What is known about a helical bacterial target and the small protein built to bind it?

The target is a Sel1 repeat family protein from Bacteroidota, and the sequence shown may be one domain of it. Its site lies mostly on helices. F65, Y69 and W70 offer aromatic surface, R64, R72 and R73 bring positive charge, and E45 and D63 sit in loops with negative charge.

Target sequence: MTLDQFNQSLTQAQPPADVHPVLQALWYDANGNWAHAHEIAQSQEGNQPYDHLHAYLHRKEGDRFNANYWYRRAGATFFNGSLDEEWKQLVQNYCRG

The binder is an 82-residue minibinder. At the outset its helices 2 and 3 are modelled against F65, with A53, Q54, Y57, L69, E70, M73 and F77 all touching that ring, while the C-terminal P81 and F82 reach W70 and N66.

Starting binder: QRVYFHIDPDTTFSDEDERRLLEAMRYAQDVINDPGASRAEKQEAGKAVSSVAQSIYDSSTNPANRRQLEEIMETVFNAVPF

This is the structural model for those sequences.
């Protein structure tokens, strides 16, 4: 799935079916369903992509302590940029071009 | 594993902030250390500490106070992540 195809999918009622679960979580987050995105992040604690998603979600809600904890578990630094910039970076990790 | 919270004497929390923090920490310590408590019950207790810690952190510029809150929350998350 290309980045353009994923961005087009944001207006649909459901996320793309045949993509990485972290990408589906980022779709739910963009559609205002933070809780569902968070459930996906929690489904594989200790899995680096899921822990990074987990960190982003807590940063978005303003829980700096929780975000910092999950960044460390993901082996990532606390993101230095806007929430939109981080969302786009995470999406690009699972898209082609 | 038993969890113990404390506030270092180097901190300068207001009386109100210290009372709020100690109250939440004592409750969470009791719940987290209770072998009969569910993971969900322990998580709710940890969230209560997080709520108080976040409020104090946002209103404080004191590095020792901020470091103490970070250490408290690390203890919570290591015991019961959420």
């Amino acid at each position: 799935m290309t980045l353009d195809q994923f961005n087009q999918s944001l207006t649909q009622a459901q996320p793309p079916a045949d993509v990485h679960p972290v990408l589906q979580a980022l779709w739910y987050d963009a559609n205002g369903n933070w809780a569902h995105a968070h459930e996906i992040a929690q489904s594989q604690e200790g899995n680096q992509p899921y822990d990074h998603l987990h960190a982003y979600l807590h940063r978005k809600e303003g829980d700096r302590f929780n975000a910092n904890y999950w960044y460390r578990r993901a082996g990532a630094t606390f993101f230095n940029g806007s929430l939109d910039e981080e969302w786009k970076q995470l999406v690009q990790n699972y898209c082609r071009g | 594993q038993r969890v113990y919270f404390h506030i270092d004497p180097d901190t300068t929390f207001s009386d109100e902030d210290e009372r709020r923090l100690l109250e939440a920490m004592r409750y969470a310590q009791d719940v987290i250390n209770d072998p009969g408590a569910s993971r969900a019950e322990k998580q709710e207790a940890g969230k209560a500490v997080s709520s108080v810690a976040q409020s104090i952190y946002d209103s404080s510029t004191n590095p020792a106070n901020r470091r103490q809150l970070e250490e408290i929350m690390e203890t919570v998350f290591n015991a019961v992540p959420f």

Every structure and every outcome here is a prediction model's opinion of the interface; nothing has been measured in a laboratory. Each mutant is compared with the baseline, meaning the best design so far.

1. Does F5L, in a binder loop, weaken the interaction between the binder and the target? No, the interaction is predicted to be essentially unaffected, and the baseline stays as it was. F5 has no steady contact with the target, and neither does L5. Swapping one hydrophobic side chain for another away from the interface probably gives the target nothing new to feel.

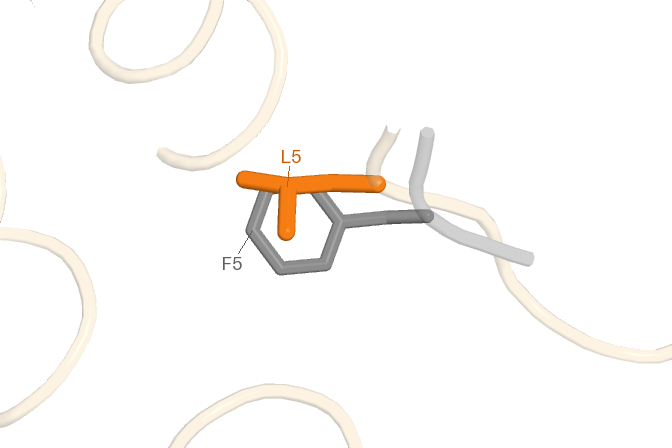
Close-up of F5L, with the old side chain in gray and the new one in orange; target residues would be blue, but none is close enough to be drawn. Each close-up shows one of several predicted models, with close polar atoms joined by dashes; the text goes by what most predictions agree on, which may be fewer bonds.

2. Is A53Q, on binder helix 2, an upgrade over the baseline for binding? No, it's predicted to be a large downgrade, so A53 is kept. A53 is a small residue resting against the target's F65. With Q53 the model no longer settles on a reliable docking. A longer, polar side chain is probably a poor fit where a small one meets an aromatic ring.

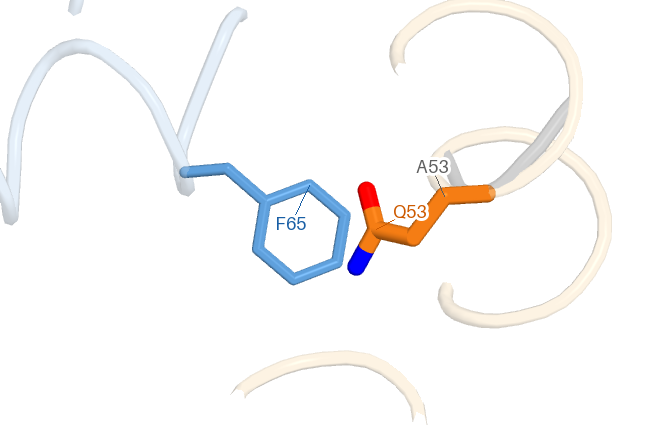
Close-up of A53Q, laid onto the earlier design's pose, with target residue F65.

3. Is the interaction with the target likely to be reinforced by R39E, on binder helix 2? No, it's likely left as is, by the model's estimate, and the baseline keeps R39. That arginine forms a salt bridge with the target's E45. E39 has the same charge as E45, and the contact disappears. Since the prediction hardly moves, this salt bridge seems to contribute little.

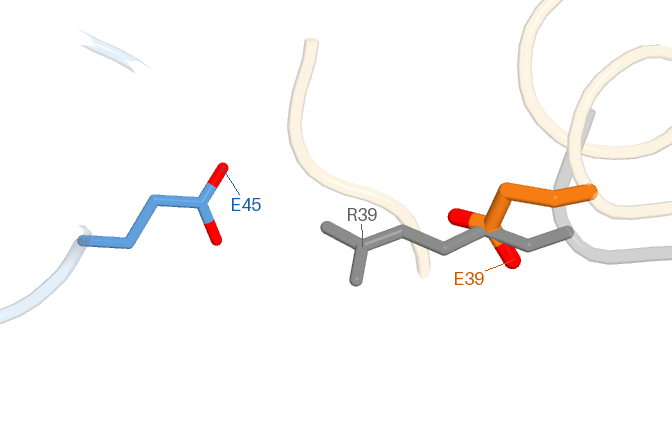
Close-up of R39E, with target residue E45.

4. Does L69W, on binder helix 3, weaken the interaction between the binder and the target? Yes, it's predicted to weaken it greatly, and L69 stays. L69 lies against the target's F65, but the model finds no dependable placement for the W69 mutant. Tryptophan is also hydrophobic, so its much greater bulk is the likelier problem.

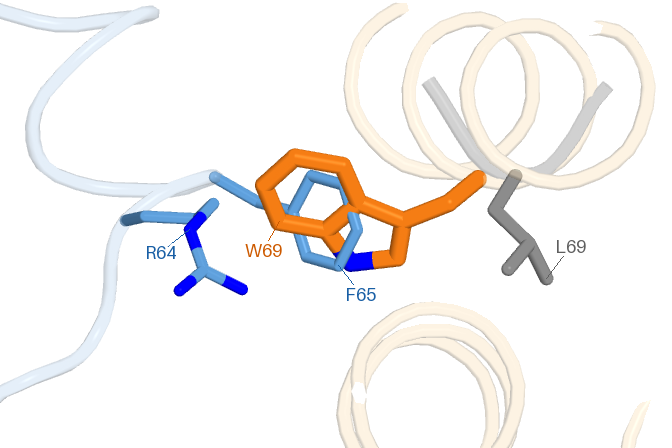
Close-up of L69W, laid onto the earlier design's pose, with target residues R64 and F65.

5. Is A53R, back on helix 2, an upgrade over the baseline for binding? No, it's predicted to be a large downgrade, and the edit is dropped. A53 again gives up its snug contact with the target's F65, and the docking becomes unreliable. Arginine is long and charged, so, as with glutamine here, size and polarity may both count against it.

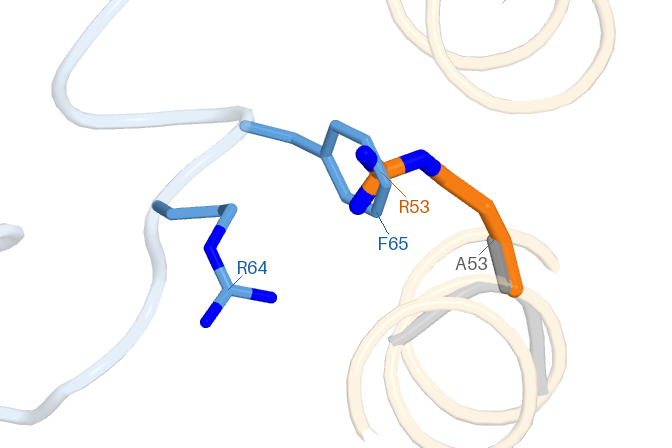
Close-up of A53R, laid onto the earlier design's pose, with target residues R64 and F65.

6. Is the interaction with the target likely to be reinforced by G46I, on binder helix 2? Yes, it's likely reinforced, by a large predicted margin, and this mutant becomes the baseline. Neither G46 nor I46 steadily touches the target. The new contacts arise elsewhere: S50 hydrogen-bonds to D63, E74 gains a salt bridge with R73, and N78 packs against Y69. Glycine is flexible, so isoleucine may steady the helix, though the contacts can't confirm this.

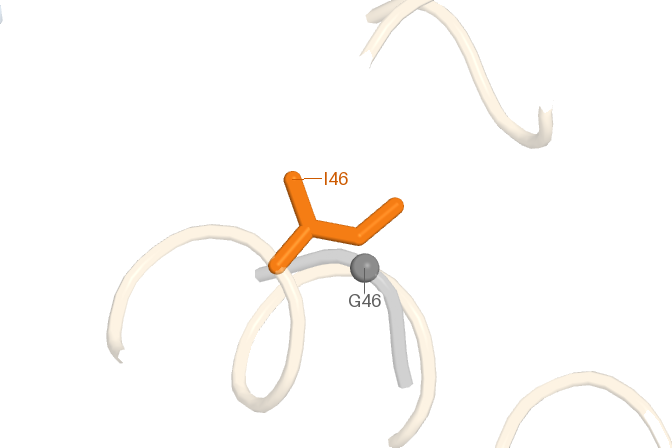
Close-up of G46I; no target residue is close enough to be drawn.

7. Does S50D, on binder helix 2, weaken the interaction between the binder and the target? Yes, it's predicted to weaken it greatly, and the baseline keeps S50. The serine hydrogen-bonds to the target's D63. Aspartate puts a second negative charge beside that residue, and the model loses confidence in the docking. Repulsion between like charges is a plausible reason.

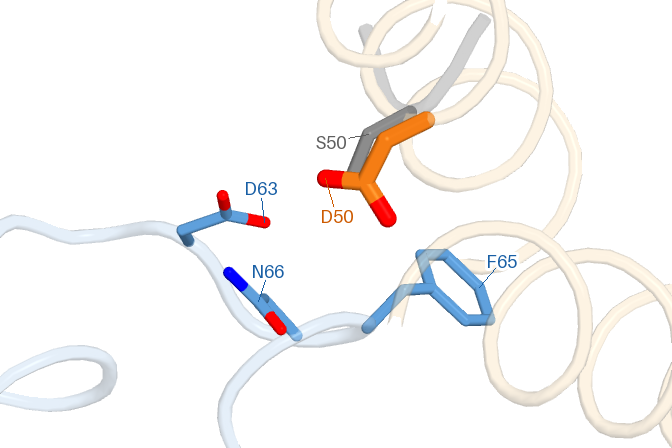
Close-up of S50D, laid onto the earlier design's pose, with target residues D63, F65 and N66.

8. Is E74Q, on binder helix 3, an upgrade over the baseline for binding? Yes, it's a predicted upgrade, and the edit is carried forward. E74 forms salt bridges with the target's R72 and R73 and also touches Y69. The uncharged Q74 gives up both salt bridges but still packs on Y69 and R72. Nearby, E71 picks up a salt bridge with R72, while N78 loses a hydrogen bond to R73. The new E71 contact may help offset the losses, but the contacts don't fully explain the gain.

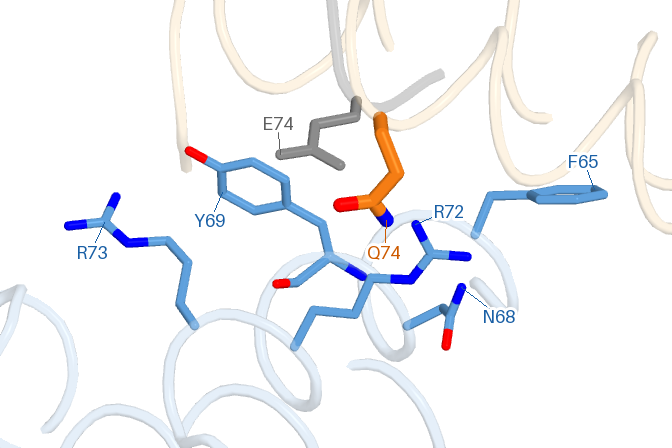
Close-up of E74Q, with target residues F65, N68, Y69, R72 and R73.

9. Is the interaction with the target likely to be reinforced by E71Y, on binder helix 3? No, it's likely undermined, the model suggests, and E71 stays. The glutamate's salt bridge with the target's R72 vanishes, and Y71 finds no steady contact of its own. Q54 now packs on F65 and E70 hydrogen-bonds to N68, yet these gains don't rescue the prediction. Tyrosine lacks the negative charge that suits an arginine, which probably matters here.

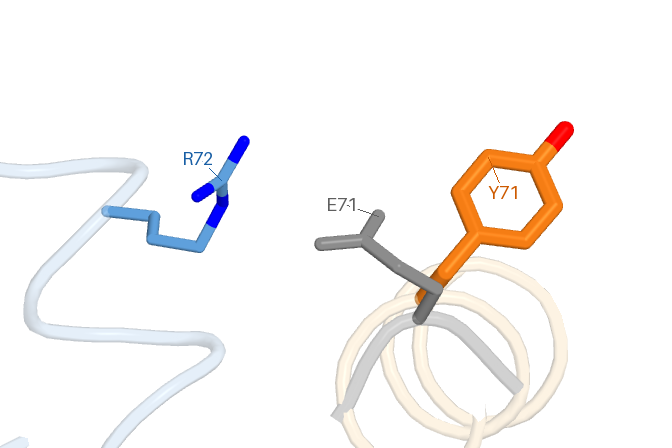
Close-up of E71Y, with target residue R72.

10. Does L69F, on binder helix 3, weaken the interaction between the binder and the target? Yes, it's predicted to weaken it greatly, and the baseline is unchanged. L69 packs on the target's F65, whereas the F69 mutant has no trustworthy docked position. Phenylalanine is smaller than the tryptophan tried earlier but still bulkier than leucine, so the space here may be tight.

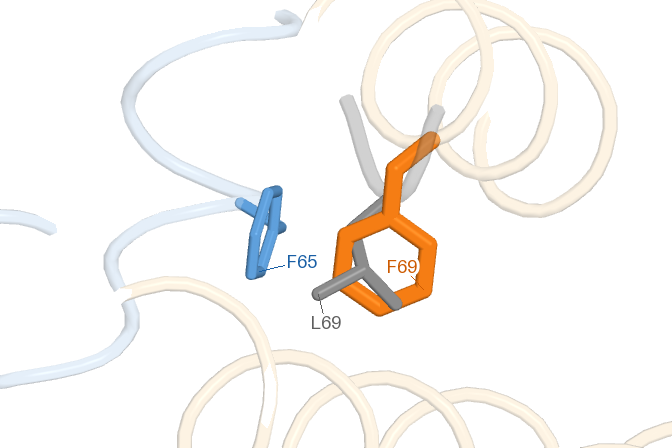
Close-up of L69F, with target residue F65.

11. Is S50A, on binder helix 2, an upgrade over the baseline for binding? No, it's predicted to be a sideways move, and S50 is retained. Alanine can't replace the serine side chain's hydrogen bond to the target's D63, and A50 only grazes F65. Y57 also loses a hydrogen bond to R64, while Q54 gains packing on F65. The D63 bond therefore looks dispensable, even though a negative charge at this position does badly.

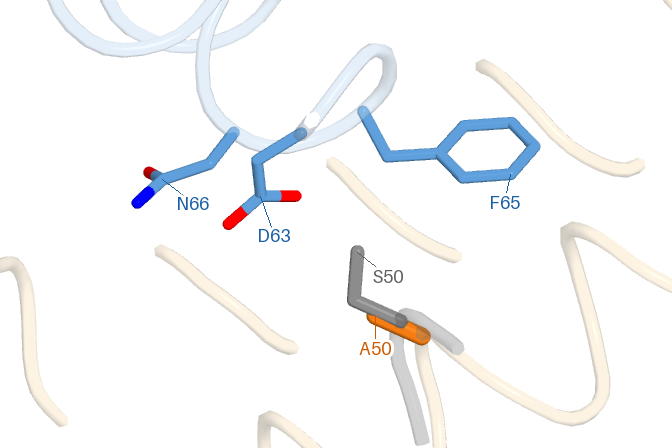
Close-up of S50A, with target residues D63, F65 and N66.

12. Is the interaction with the target likely to be reinforced by Q43E, on binder helix 2? Yes, it's likely reinforced, according to the model, and this mutant becomes the baseline. Neither Q43 nor E43 makes steady contact with the target. Instead, E70 on helix 3 gains a salt bridge with R64 and a hydrogen bond to N68. How a change at 43 leads to those contacts isn't clear from the model, so the effect is best called indirect.

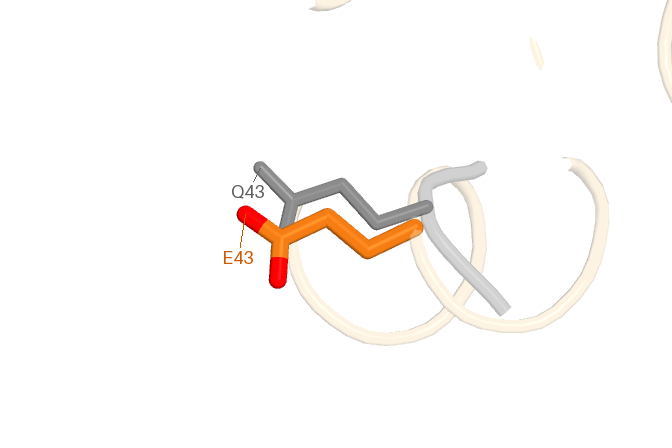
Close-up of Q43E; no target residue is close enough to be drawn.

13. Does Q54N, on binder helix 2, weaken the interaction between the binder and the target? No, the interaction is predicted to be essentially unaffected, and Q54 stays. The glutamine packs on the target's F65, while the shorter N54 hydrogen-bonds to R64 instead. D58 gains a salt bridge with R64, just as Y57 and E70 lose their contacts with it. One set of polar contacts seems to stand in for another.

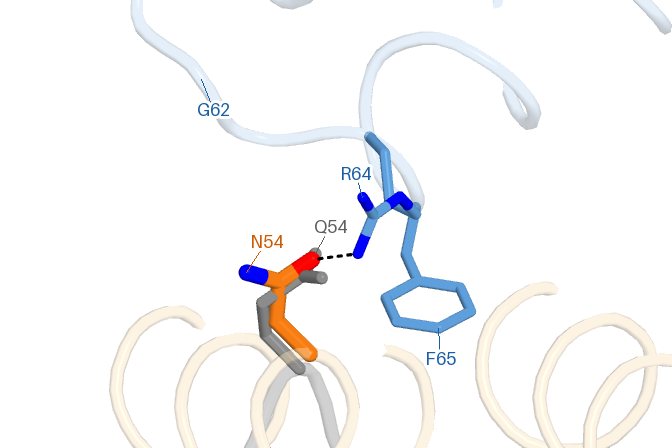
Close-up of Q54N, with target residues G62, R64 and F65.

14. Is N78E, on binder helix 3, an upgrade over the baseline for binding? No, it's predicted to be a sideways move, and N78 stays. Both N78 and E78 hydrogen-bond to the target's Y69 and pack against it. E70 loses its hydrogen bond to N68, with little apparent cost. The preserved Y69 contact probably explains the steady result.

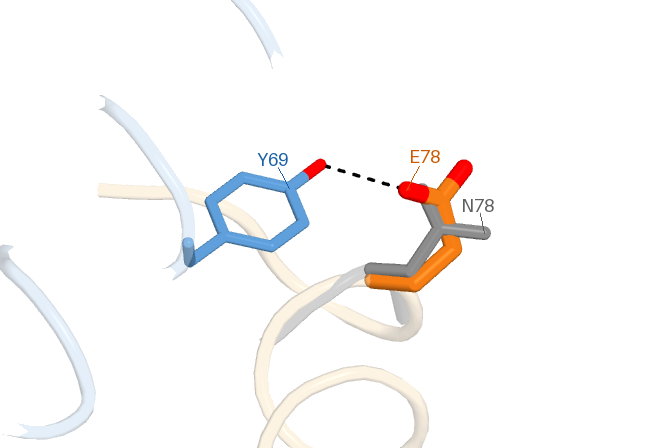
Close-up of N78E, with target residue Y69.

15. Is the interaction with the target likely to be reinforced by F82D, in the binder's C-terminal loop? No, it's likely undermined, and badly, in the model's view, so F82 is kept. Its backbone hydrogen-bonds to the target's H58, N66 and W70. The D82 mutant has no docking the model trusts. Because any residue has a backbone, the loss suggests that the large hydrophobic side chain helps hold the loop in place, and a small charged one doesn't.

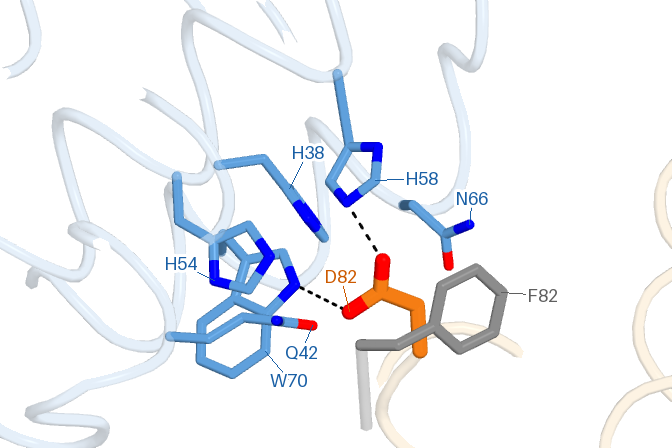
Close-up of F82D, with target residues H38, Q42, H54, H58, N66 and W70.

16. Does E70R, on binder helix 3, weaken the interaction between the binder and the target? Yes, it's predicted to weaken it greatly, and E70 remains. The glutamate forms a salt bridge with the target's R64, packs on F65 and hydrogen-bonds to N68. Arginine reverses the charge, setting positive against positive, and the docking is no longer reliable. Repulsion from R64 is a likely contributor.

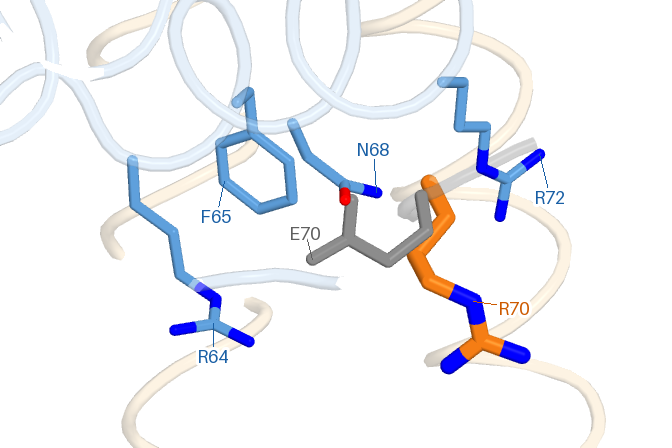
Close-up of E70R, laid onto the earlier design's pose, with target residues R64, F65, N68 and R72.

17. Is N78Q, on binder helix 3, an upgrade over the baseline for binding? No, it's predicted to be a sideways move, and the baseline stands. Q78 keeps both the hydrogen bond to the target's Y69 and the packing against it. Glutamine has the same amide group as asparagine on a slightly longer chain, which probably explains why so little changes.

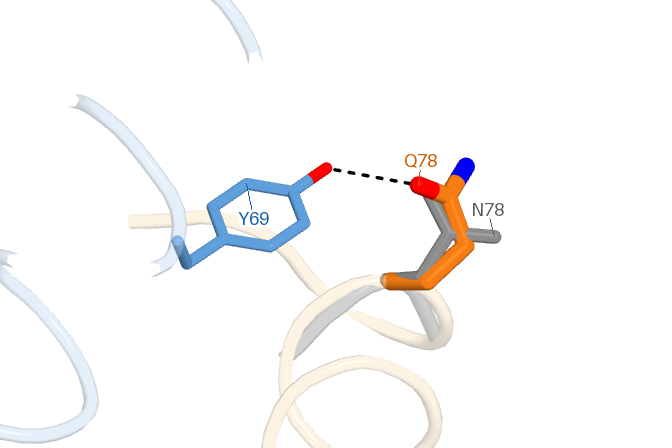
Close-up of N78Q, with target residue Y69.

Which design comes out best? It's the Q43E mutant, which also carries G46I and E74Q, and it is predicted to be far better than the starting design.

Final binder: QRVYFHIDPDTTFSDEDERRLLEAMRYAQDVINDPGASRAEKEEAIKAVSSVAQSIYDSSTNPANRRQLEEIMQTVFNAVPF

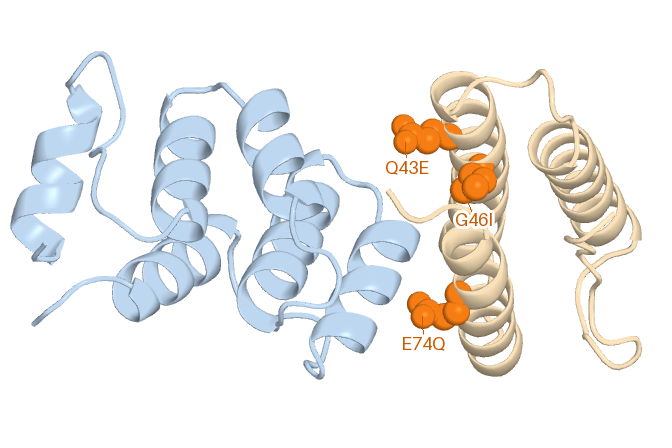
The whole final complex, with the target in pale blue, the binder in pale orange and the side chains that differ from the start as orange spheres.

What does this target want from a binder? The predictions favor a close hydrophobic fit around F65. Position 53 should stay small, since both longer polar replacements fail, and position 69 favors leucine over the bulkier aromatics. Y57, M73 and F77 also pack on F65, but no edit tests them.

Around that center, charge matters. E70 suits R64 and E71 suits R72, so negative side chains are favored there, and a positive one at 70 is best avoided. More charge isn't always better, though: at 74, neutral glutamine is preferred to glutamate. Near D63, position 50 accepts serine or alanine but not aspartate.

Other contacts are more forgiving. Position 78 can reach Y69 with asparagine, glutamine or glutamate, position 54 takes glutamine or asparagine, and the salt bridge from R39 to E45 appears expendable. At the C-terminus, F82 is worth keeping, and aspartate is a poor substitute.

Finally, positions away from the interface deserve attention too. G46I and Q43E each improve the prediction without touching the target, though the reasons remain uncertain.